# Side chains at the interface of a minibinder and a TetR family regulator

The target is a TetR family transcriptional regulator from Streptomyces: MNTEHFLAYVDGRQIRWRLALEQCINEAGTDPRARLLAIFDALRSCAASQQGLRSFSFTHAITELAGPQDPVRAMVTTHKETLRQQMLELSEATGTPDPDLLTDQLLLVYEGAIANHAFGNVDNATDKAHTTARQLIAAASPLPLNTFLVDRDPESPLP

The starting binder is a helical miniprotein of 89 residues: SEQDKKEAALLYKLYEESRKKIRKMLDSGDYTNEDLADLLDDIALIFFEKVIKHIKNFELFERKFNKFMADLIKDFGIPDEVANAVFGQ

Structure prediction before any mutation:
Amino acid sequence: MNTEHFLAYVDGRQIRWRLALEQCINEAGTDPRARLLAIFDALRSCAASQQGLRSFSFTHAITELAGPQDPVRAMVTTHKETLRQQMLELSEATGTPDPDLLTDQLLLVYEGAIANHAFGNVDNATDKAHTTARQLIAAASPLPLNTFLVDRDPESPLP
Amino acid sequence: SEQDKKEAALLYKLYEESRKKIRKMLDSGDYTNEDLADLLDDIALIFFEKVIKHIKNFELFERKFNKFMADLIKDFGIPDEVANAVFGQ
Repeated sequence: MNTEHFLAYVDGRQIRWRLALEQCINEAGTDPRARLLAIFDALRSCAASQQGLRSFSFTHAITELAGPQDPVRAMVTTHKETLRQQMLELSEATGTPDPDLLTDQLLLVYEGAIANHAFGNVDNATDKAHTTARQLIAAASPLPLNTFLVDRDPESPLP
Repeated sequence: SEQDKKEAALLYKLYEESRKKIRKMLDSGDYTNEDLADLLDDIALIFFEKVIKHIKNFELFERKFNKFMADLIKDFGIPDEVANAVFGQ
């Protein structure tokens, strides 16, 4: 039997998911914060679909069961690295002073939502992940500093 | 062995359940190639979820997955473009 069909199936699932993410990001427009949050919009939409998040749980099982040199393990790892890099680029675009931290925080929330949805121990896991991601993005974003500090008339009363 | 008999029974049950789903869609006469590809994809996911926990050898799991899906495609004469939408690029 040819292992290439299984490999192609796993690869195709990952590619189709990444394309769905890209579509959601593009639909979010030009605001970097909205584009980054769109990943979590996509995750909620996937959870609401007929298949739900069922395909995500087998990635973990594959990495535990496949030998370290099996091409499926390397392929899954590459897709995970690609997702992280995409989140990093979006996080950098927000202007956050620490895009690596924001990216890792969001990736933990993303993976945690998938895992806890699969176990059923967090109700509405993807909705809660979306809320958490929005809060993290807002907290990481720079404050509008220059107009307040530069244009402040010292004789004007503060509101 | 007793474990082999349990695995065979699982695979038989899953195959018969999958045949019923495909037959139901085909008999409806109201479906697109995209609908049929989505059904094959769902069957592949169910096989993975149910069988991965019961097969200790990953290479054996891959062989059984490929045979299971290939047999369904052949049994129902699934068009190549549908099968390729799920398993090809």

The site combines the target's N-terminal region, including His5, Phe6, Tyr9, Arg13 and Arg16, with a stretch running from Gln51 to Val72. The binder faces it with helices 2, 3 and 4. All structures and outcomes here come from computational predictions of the interface, not from measurement.

Each design makes one change to the parent sequence, meaning the best binder so far, and is compared with it.

## Helix 2 and the target's arginines

Binder Ile46 only grazes target Arg54. What does Ile46Ser do?

Result: A predicted gain, and Ser46 enters the parent sequence. Serine also just brushes Arg54, but binder Leu45 now rests against that arginine, and binder Asn66 meets target Thr3 and His5. A small polar group may suit this charged edge better than a hydrophobic one.

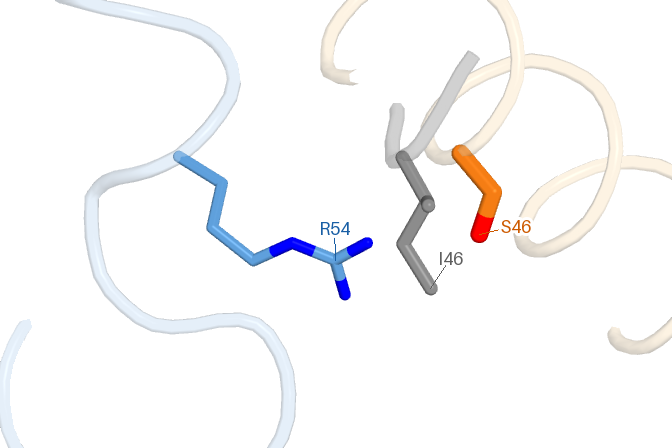
Ile46Ser beside target Arg54, with the old side chain gray, the new one orange and target residues blue. Here and below, any dashes link polar atoms that lie close in one sampled model; a bond that most other predictions lack is treated as absent in the text.

Binder Asp41 forms salt bridges with target Arg13 and Arg16 and hydrogen bonds with Tyr9 and Gln51. How does Asp41Gln fare?

Result: The change is computed to be unfavorable. Glutamine hydrogen-bonds to target Tyr9 and Arg13, but the salt bridges disappear, which suggests that the negative charge matters.

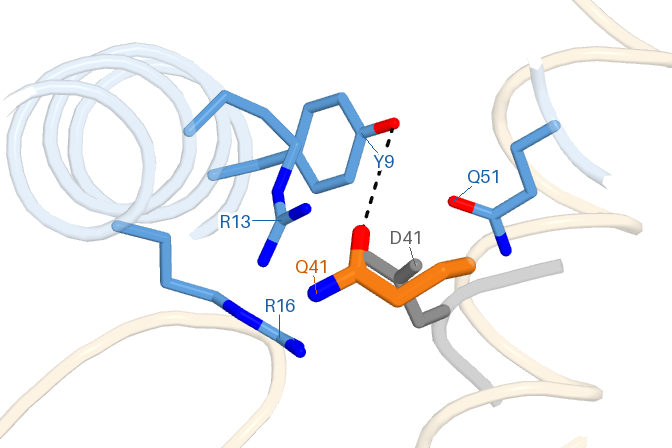
Asp41Gln with target Tyr9, Arg13, Arg16 and Gln51.

## Around target Phe6 and Tyr9

Binder Asn66 touches target Thr3 and His5 and hydrogen-bonds to the backbone of Phe6. What follows from Asn66His?

Result: It is predicted to impair binding. Histidine contacts target Met1, Asn2, Thr3 and Phe6 and adds backbone hydrogen bonds, while binder Leu45 loses target Ser55 and binder Phe65 loses target His5. The new contacts may come at the expense of a better fit nearby.

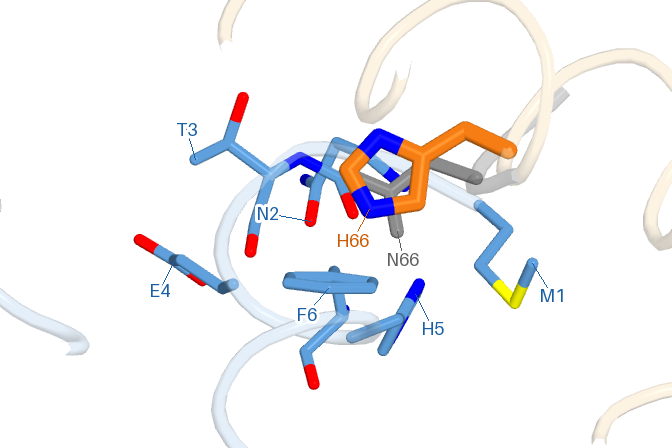
Asn66His with target residues Met1 through Phe6.

Binder Phe61 lies against target Phe6. Does the hydroxyl added by Phe61Tyr matter?

Result: The change is predicted to be harmless, without benefit, so the parent sequence stands. Tyrosine keeps the Phe6 contact, probably because the ring does the work in either residue.

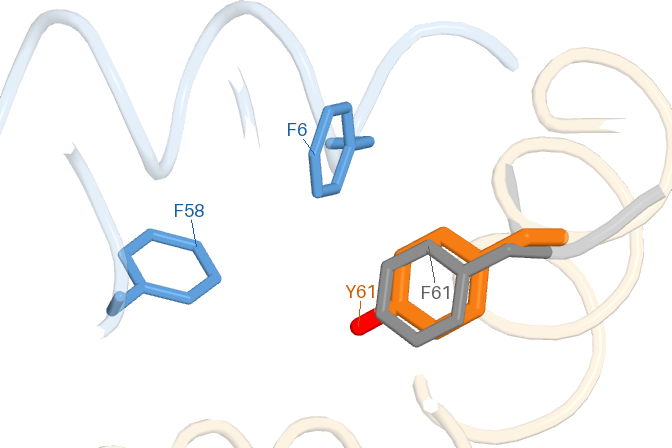
Phe61Tyr with target Phe6 and Phe58.

Binder Ala44 sits against target Tyr9. What is the effect of Ala44Leu?

Result: It is computed to be about neutral and is not kept. Leucine still meets only Tyr9, and some contacts elsewhere lapse, so the extra bulk appears to bring no net benefit.

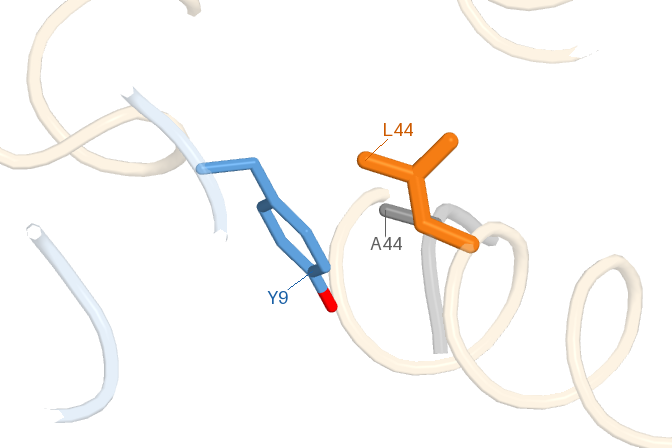
Ala44Leu beside target Tyr9.

## Glutamates near target Asp70 and Arg54

Binder Glu62 touches target Phe6 and lies near the like charge of target Asp70. How does Glu62Tyr compare?

Result: A predicted loss. Tyrosine contacts target Thr3 and Phe6 and hydrogen-bonds to Asp70, while binder Leu45 leaves target Ser55. The local chemistry looks improved, so these contacts do not explain the outcome.

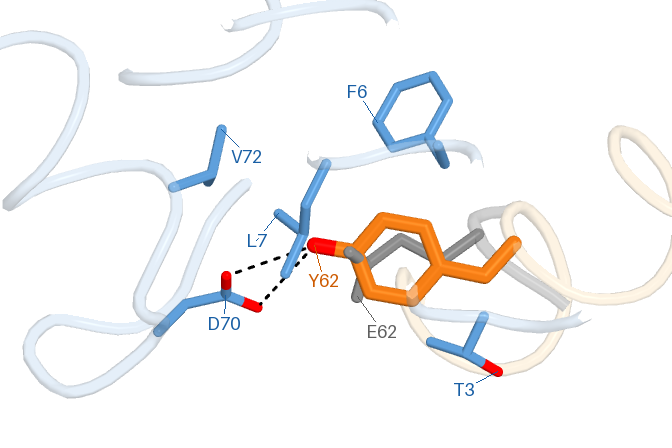
Glu62Tyr with target Thr3, Phe6, Leu7, Asp70 and Val72.

Binder Glu49 lies along target Arg54 and forms a salt bridge with it. What happens with Glu49Asp?

Result: The shorter acid is predicted to be tolerated, though no better, and Glu49 stays. Aspartate gives up the packing but retains the salt bridge, suggesting that charge counts for more than length here.

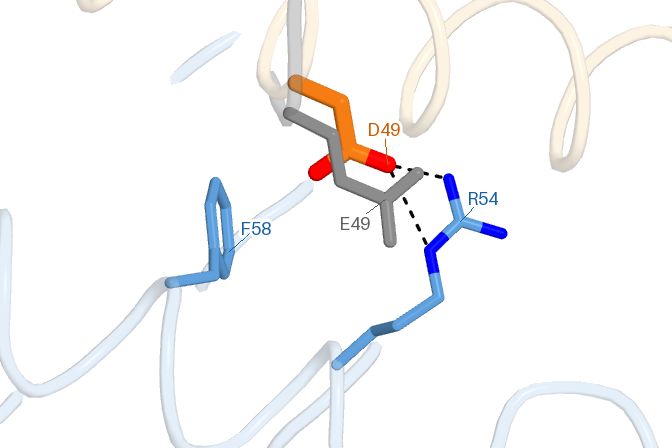
Glu49Asp with target Arg54 and Phe58.

## The hydrophobic faces of helices 3 and 4

Binder Phe65 contacts target His5, Phe6 and Tyr9. What comes of Phe65Ile?

Result: This design is computed to be unfavorable. Isoleucine reaches only Phe6, and binder Leu45 loses target Gln51 and Ser55. The broad ring probably spans a surface that a shorter, branched side chain cannot.

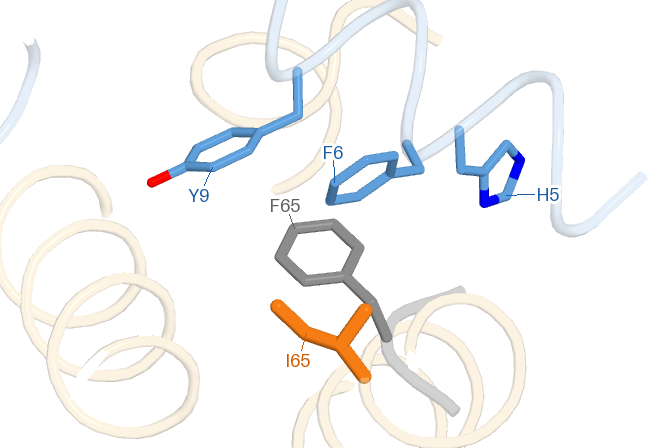
Phe65Ile with target His5, Phe6 and Tyr9.

Binder Phe58 nestles among target Phe6, Ile62, Leu65, Ala66, Asp70 and Val72. How does Phe58His turn out?

Result: It is predicted to be damaging. Histidine gains a hydrogen bond to Asp70 but loses Leu65 and Val72. A smaller, polar ring seems a poor match for this largely hydrophobic patch.

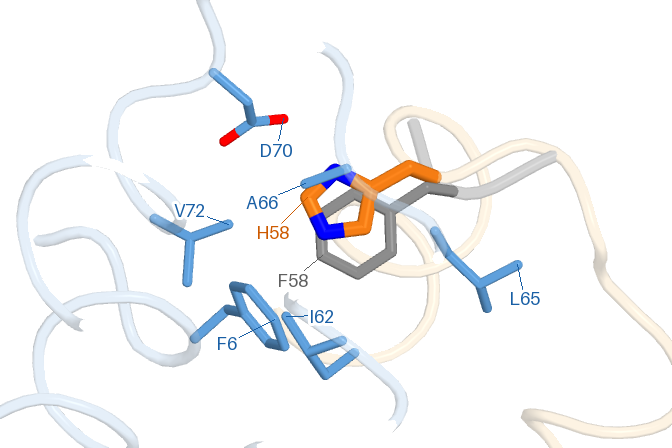
Phe58His with target Phe6, Ile62, Leu65, Ala66, Asp70 and Val72.

Binder Ile73 makes only glancing contact with target His5. Does Ile73Leu make a difference?

Result: The change is predicted to be helpful, and the parent sequence now carries Ile46Ser + Ile73Leu. Leucine's contact with His5 is just as marginal, so the contacts offer no clear reason.

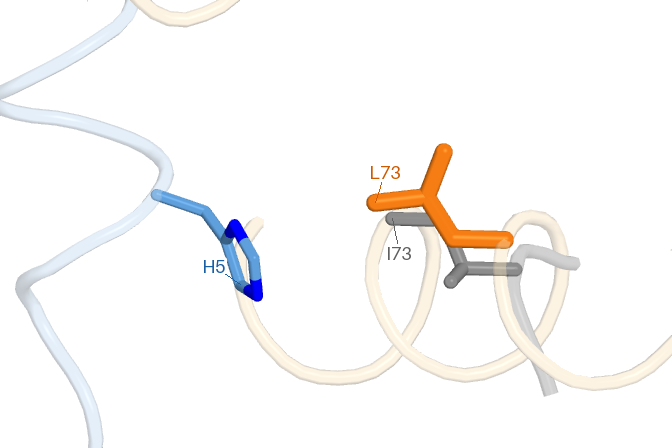
Ile73Leu beside target His5.

Binder Phe87, on helix 4, rests against target His5 and Tyr9. What does Phe87Trp do?

Result: A loss is predicted. Tryptophan keeps the same partners, but contacts shift elsewhere: binder Asn66 and Ala85 lose hydrogen bonds to target His5 and Arg16, respectively. The larger ring may nudge its neighbors out of place.

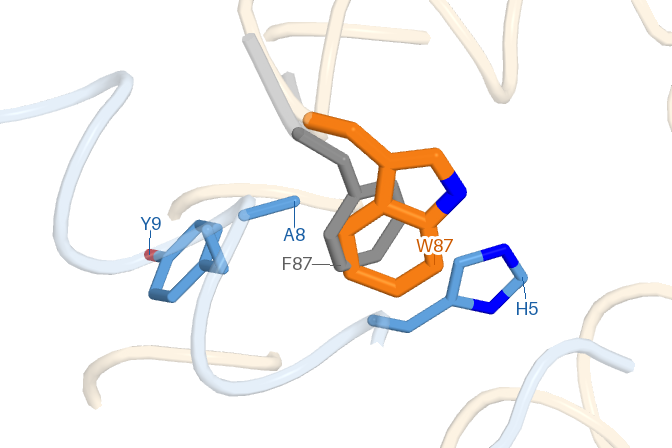
Phe87Trp with target His5, Ala8 and Tyr9.

Binder Val86 touches target Tyr9, and its backbone hydrogen-bonds to target Arg16. How does Val86Tyr fare?

Result: It is predicted to be harmful. Tyrosine makes no consistent contact with the target, and binder Asp41 loses its hydrogen bond to target Gln51. The ring is probably too large for the space that valine fills.

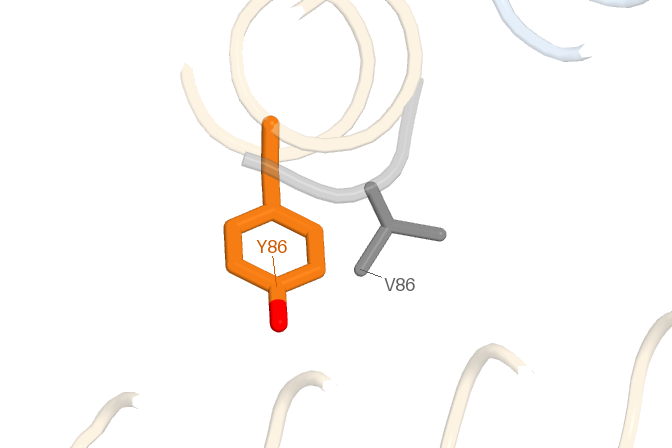
Val86Tyr, with the old binder laid onto the new pose and no target residue close enough to draw.

## Helix 2 opposite target Phe58

Binder Phe48 leans on target Phe58 and Ala61. What is the effect of Phe48Glu?

Result: Glutamate is predicted to impair binding. It contacts target Phe6 and Phe58 and forms a salt bridge with Arg13, while binder Asp41 loses its own bridge to that arginine. The acids may compete, and burying a charge among aromatic rings is likely costly.

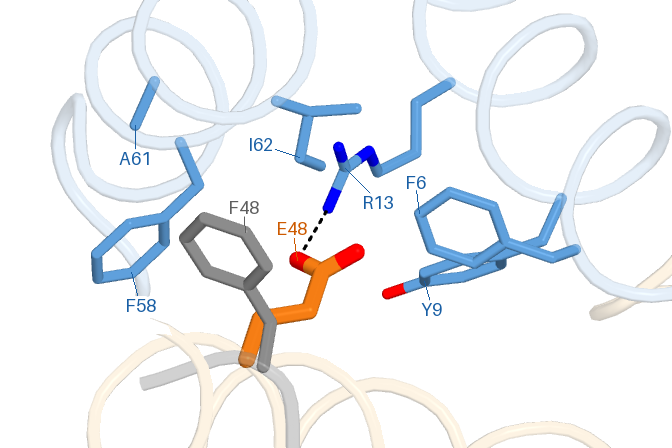
Phe48Glu with target Phe6, Tyr9, Arg13, Phe58, Ala61 and Ile62.

Starting again from binder Phe48 against target Phe58 and Ala61, what is the effect of Phe48Ile?

Result: Isoleucine is predicted to improve binding and joins the parent sequence. It touches target Phe6, Tyr9 and Phe58, and binder Met69 gains contact with target His5. A compact hydrophobic side chain seems to fit among these rings better than phenylalanine, without glutamate's charge.

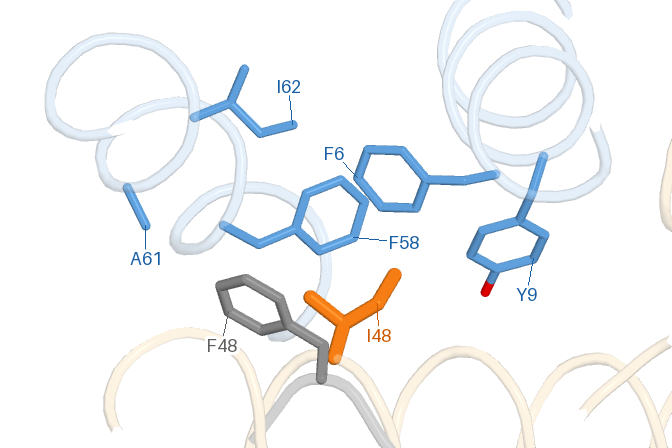
Phe48Ile with target Phe6, Tyr9, Phe58, Ala61 and Ile62.

## Beside target His5 and Arg54

With Ile48 in place, binder Phe87 still contacts target His5 and Tyr9. How does Phe87Trp behave in this background?

Result: Once more it is computed to be unfavorable. Tryptophan additionally reaches target Met1, but binder Met69 loses target His5. In both backgrounds, the added bulk appears to disturb neighboring contacts.

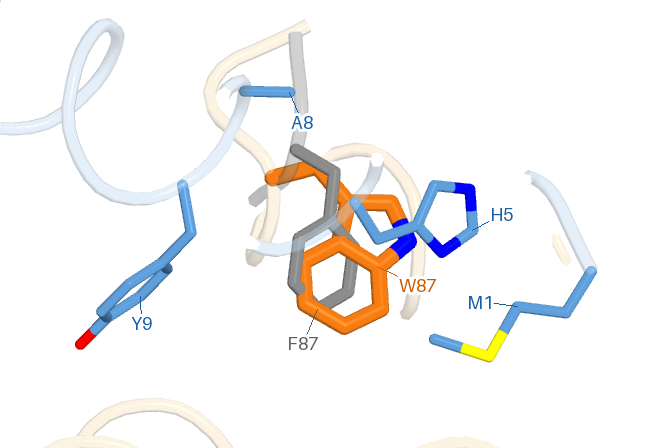
Phe87Trp with target Met1, His5, Ala8 and Tyr9.

Binder Met69 lies against target His5. What follows from Met69Asn?

Result: A predicted loss. Asparagine scarcely reaches His5, suggesting that methionine's long, nonpolar side chain is better able to cover that ring.

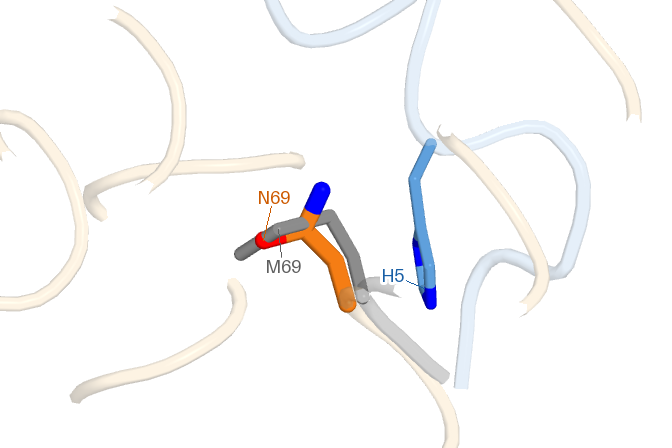
Met69Asn beside target His5.

Binder Asp42 forms a salt bridge with target Arg54. How does Asp42Tyr compare?

Result: The change is predicted to be damaging. Tyrosine finds no lasting partner on the target, and the missing charge pair is the likely cause.

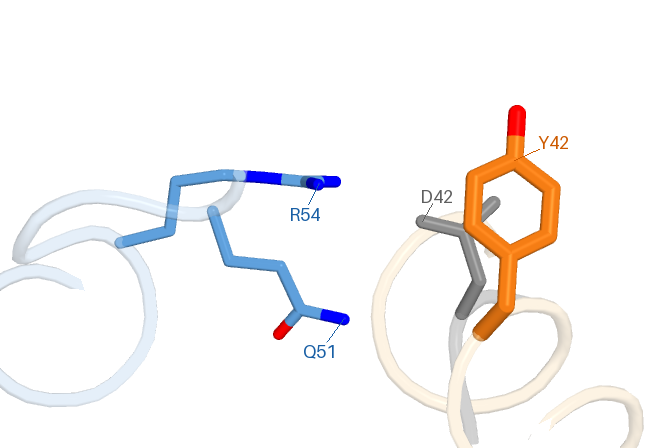
Asp42Tyr with target Gln51 and Arg54.

## The whole interface

The best design carries Ile46Ser + Phe48Ile + Ile73Leu, a large predicted gain over the start: SEQDKKEAALLYKLYEESRKKIRKMLDSGDYTNEDLADLLDDIALSFIEKVIKHIKNFELFERKFNKFMADLLKDFGIPDEVANAVFGQ

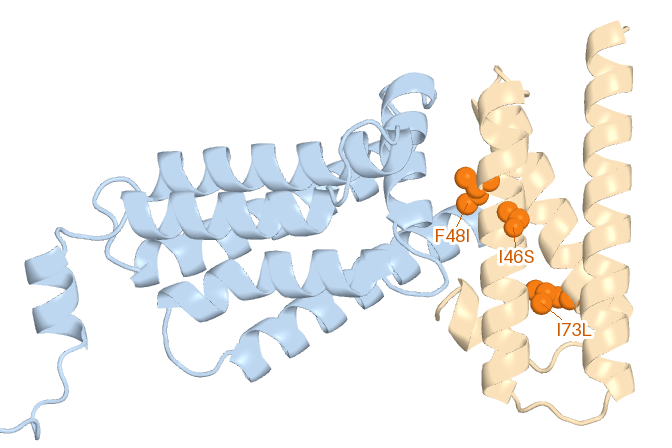
The final complex, with the target pale blue, the binder pale orange and the side chains of Ile46Ser + Phe48Ile + Ile73Leu as orange spheres.

This interface is predicted with confidence. In it, binder Ser46 hydrogen-bonds to target Arg54 and binder Leu73 touches target Met1, although neither contact appears when those changes are first made.

The predictions favor a hydrophobic center over target Phe6, Tyr9 and Phe58 and their neighbors. On the binder, that means Leu45, a compact isoleucine at 48, phenylalanines at 58, 65 and 87, and either phenylalanine or tyrosine at 61, with Met69, Leu73 and Val86 alongside. They also favor acids facing the target's arginines: binder Asp41 for Arg13 and Arg16, and binder Asp42 plus either acid at 49 for Arg54, with a small polar serine at 46.

The predictions argue against removing the charge at binder positions 41 and 42, placing polar side chains at 48, 58 or 69, shrinking 65, or enlarging 86 or 87. They also prefer binder Glu62 to tyrosine and Asn66 to histidine, even though those replacements add hydrogen bonds, so extra contacts alone are a poor guide to predicted binding at this site.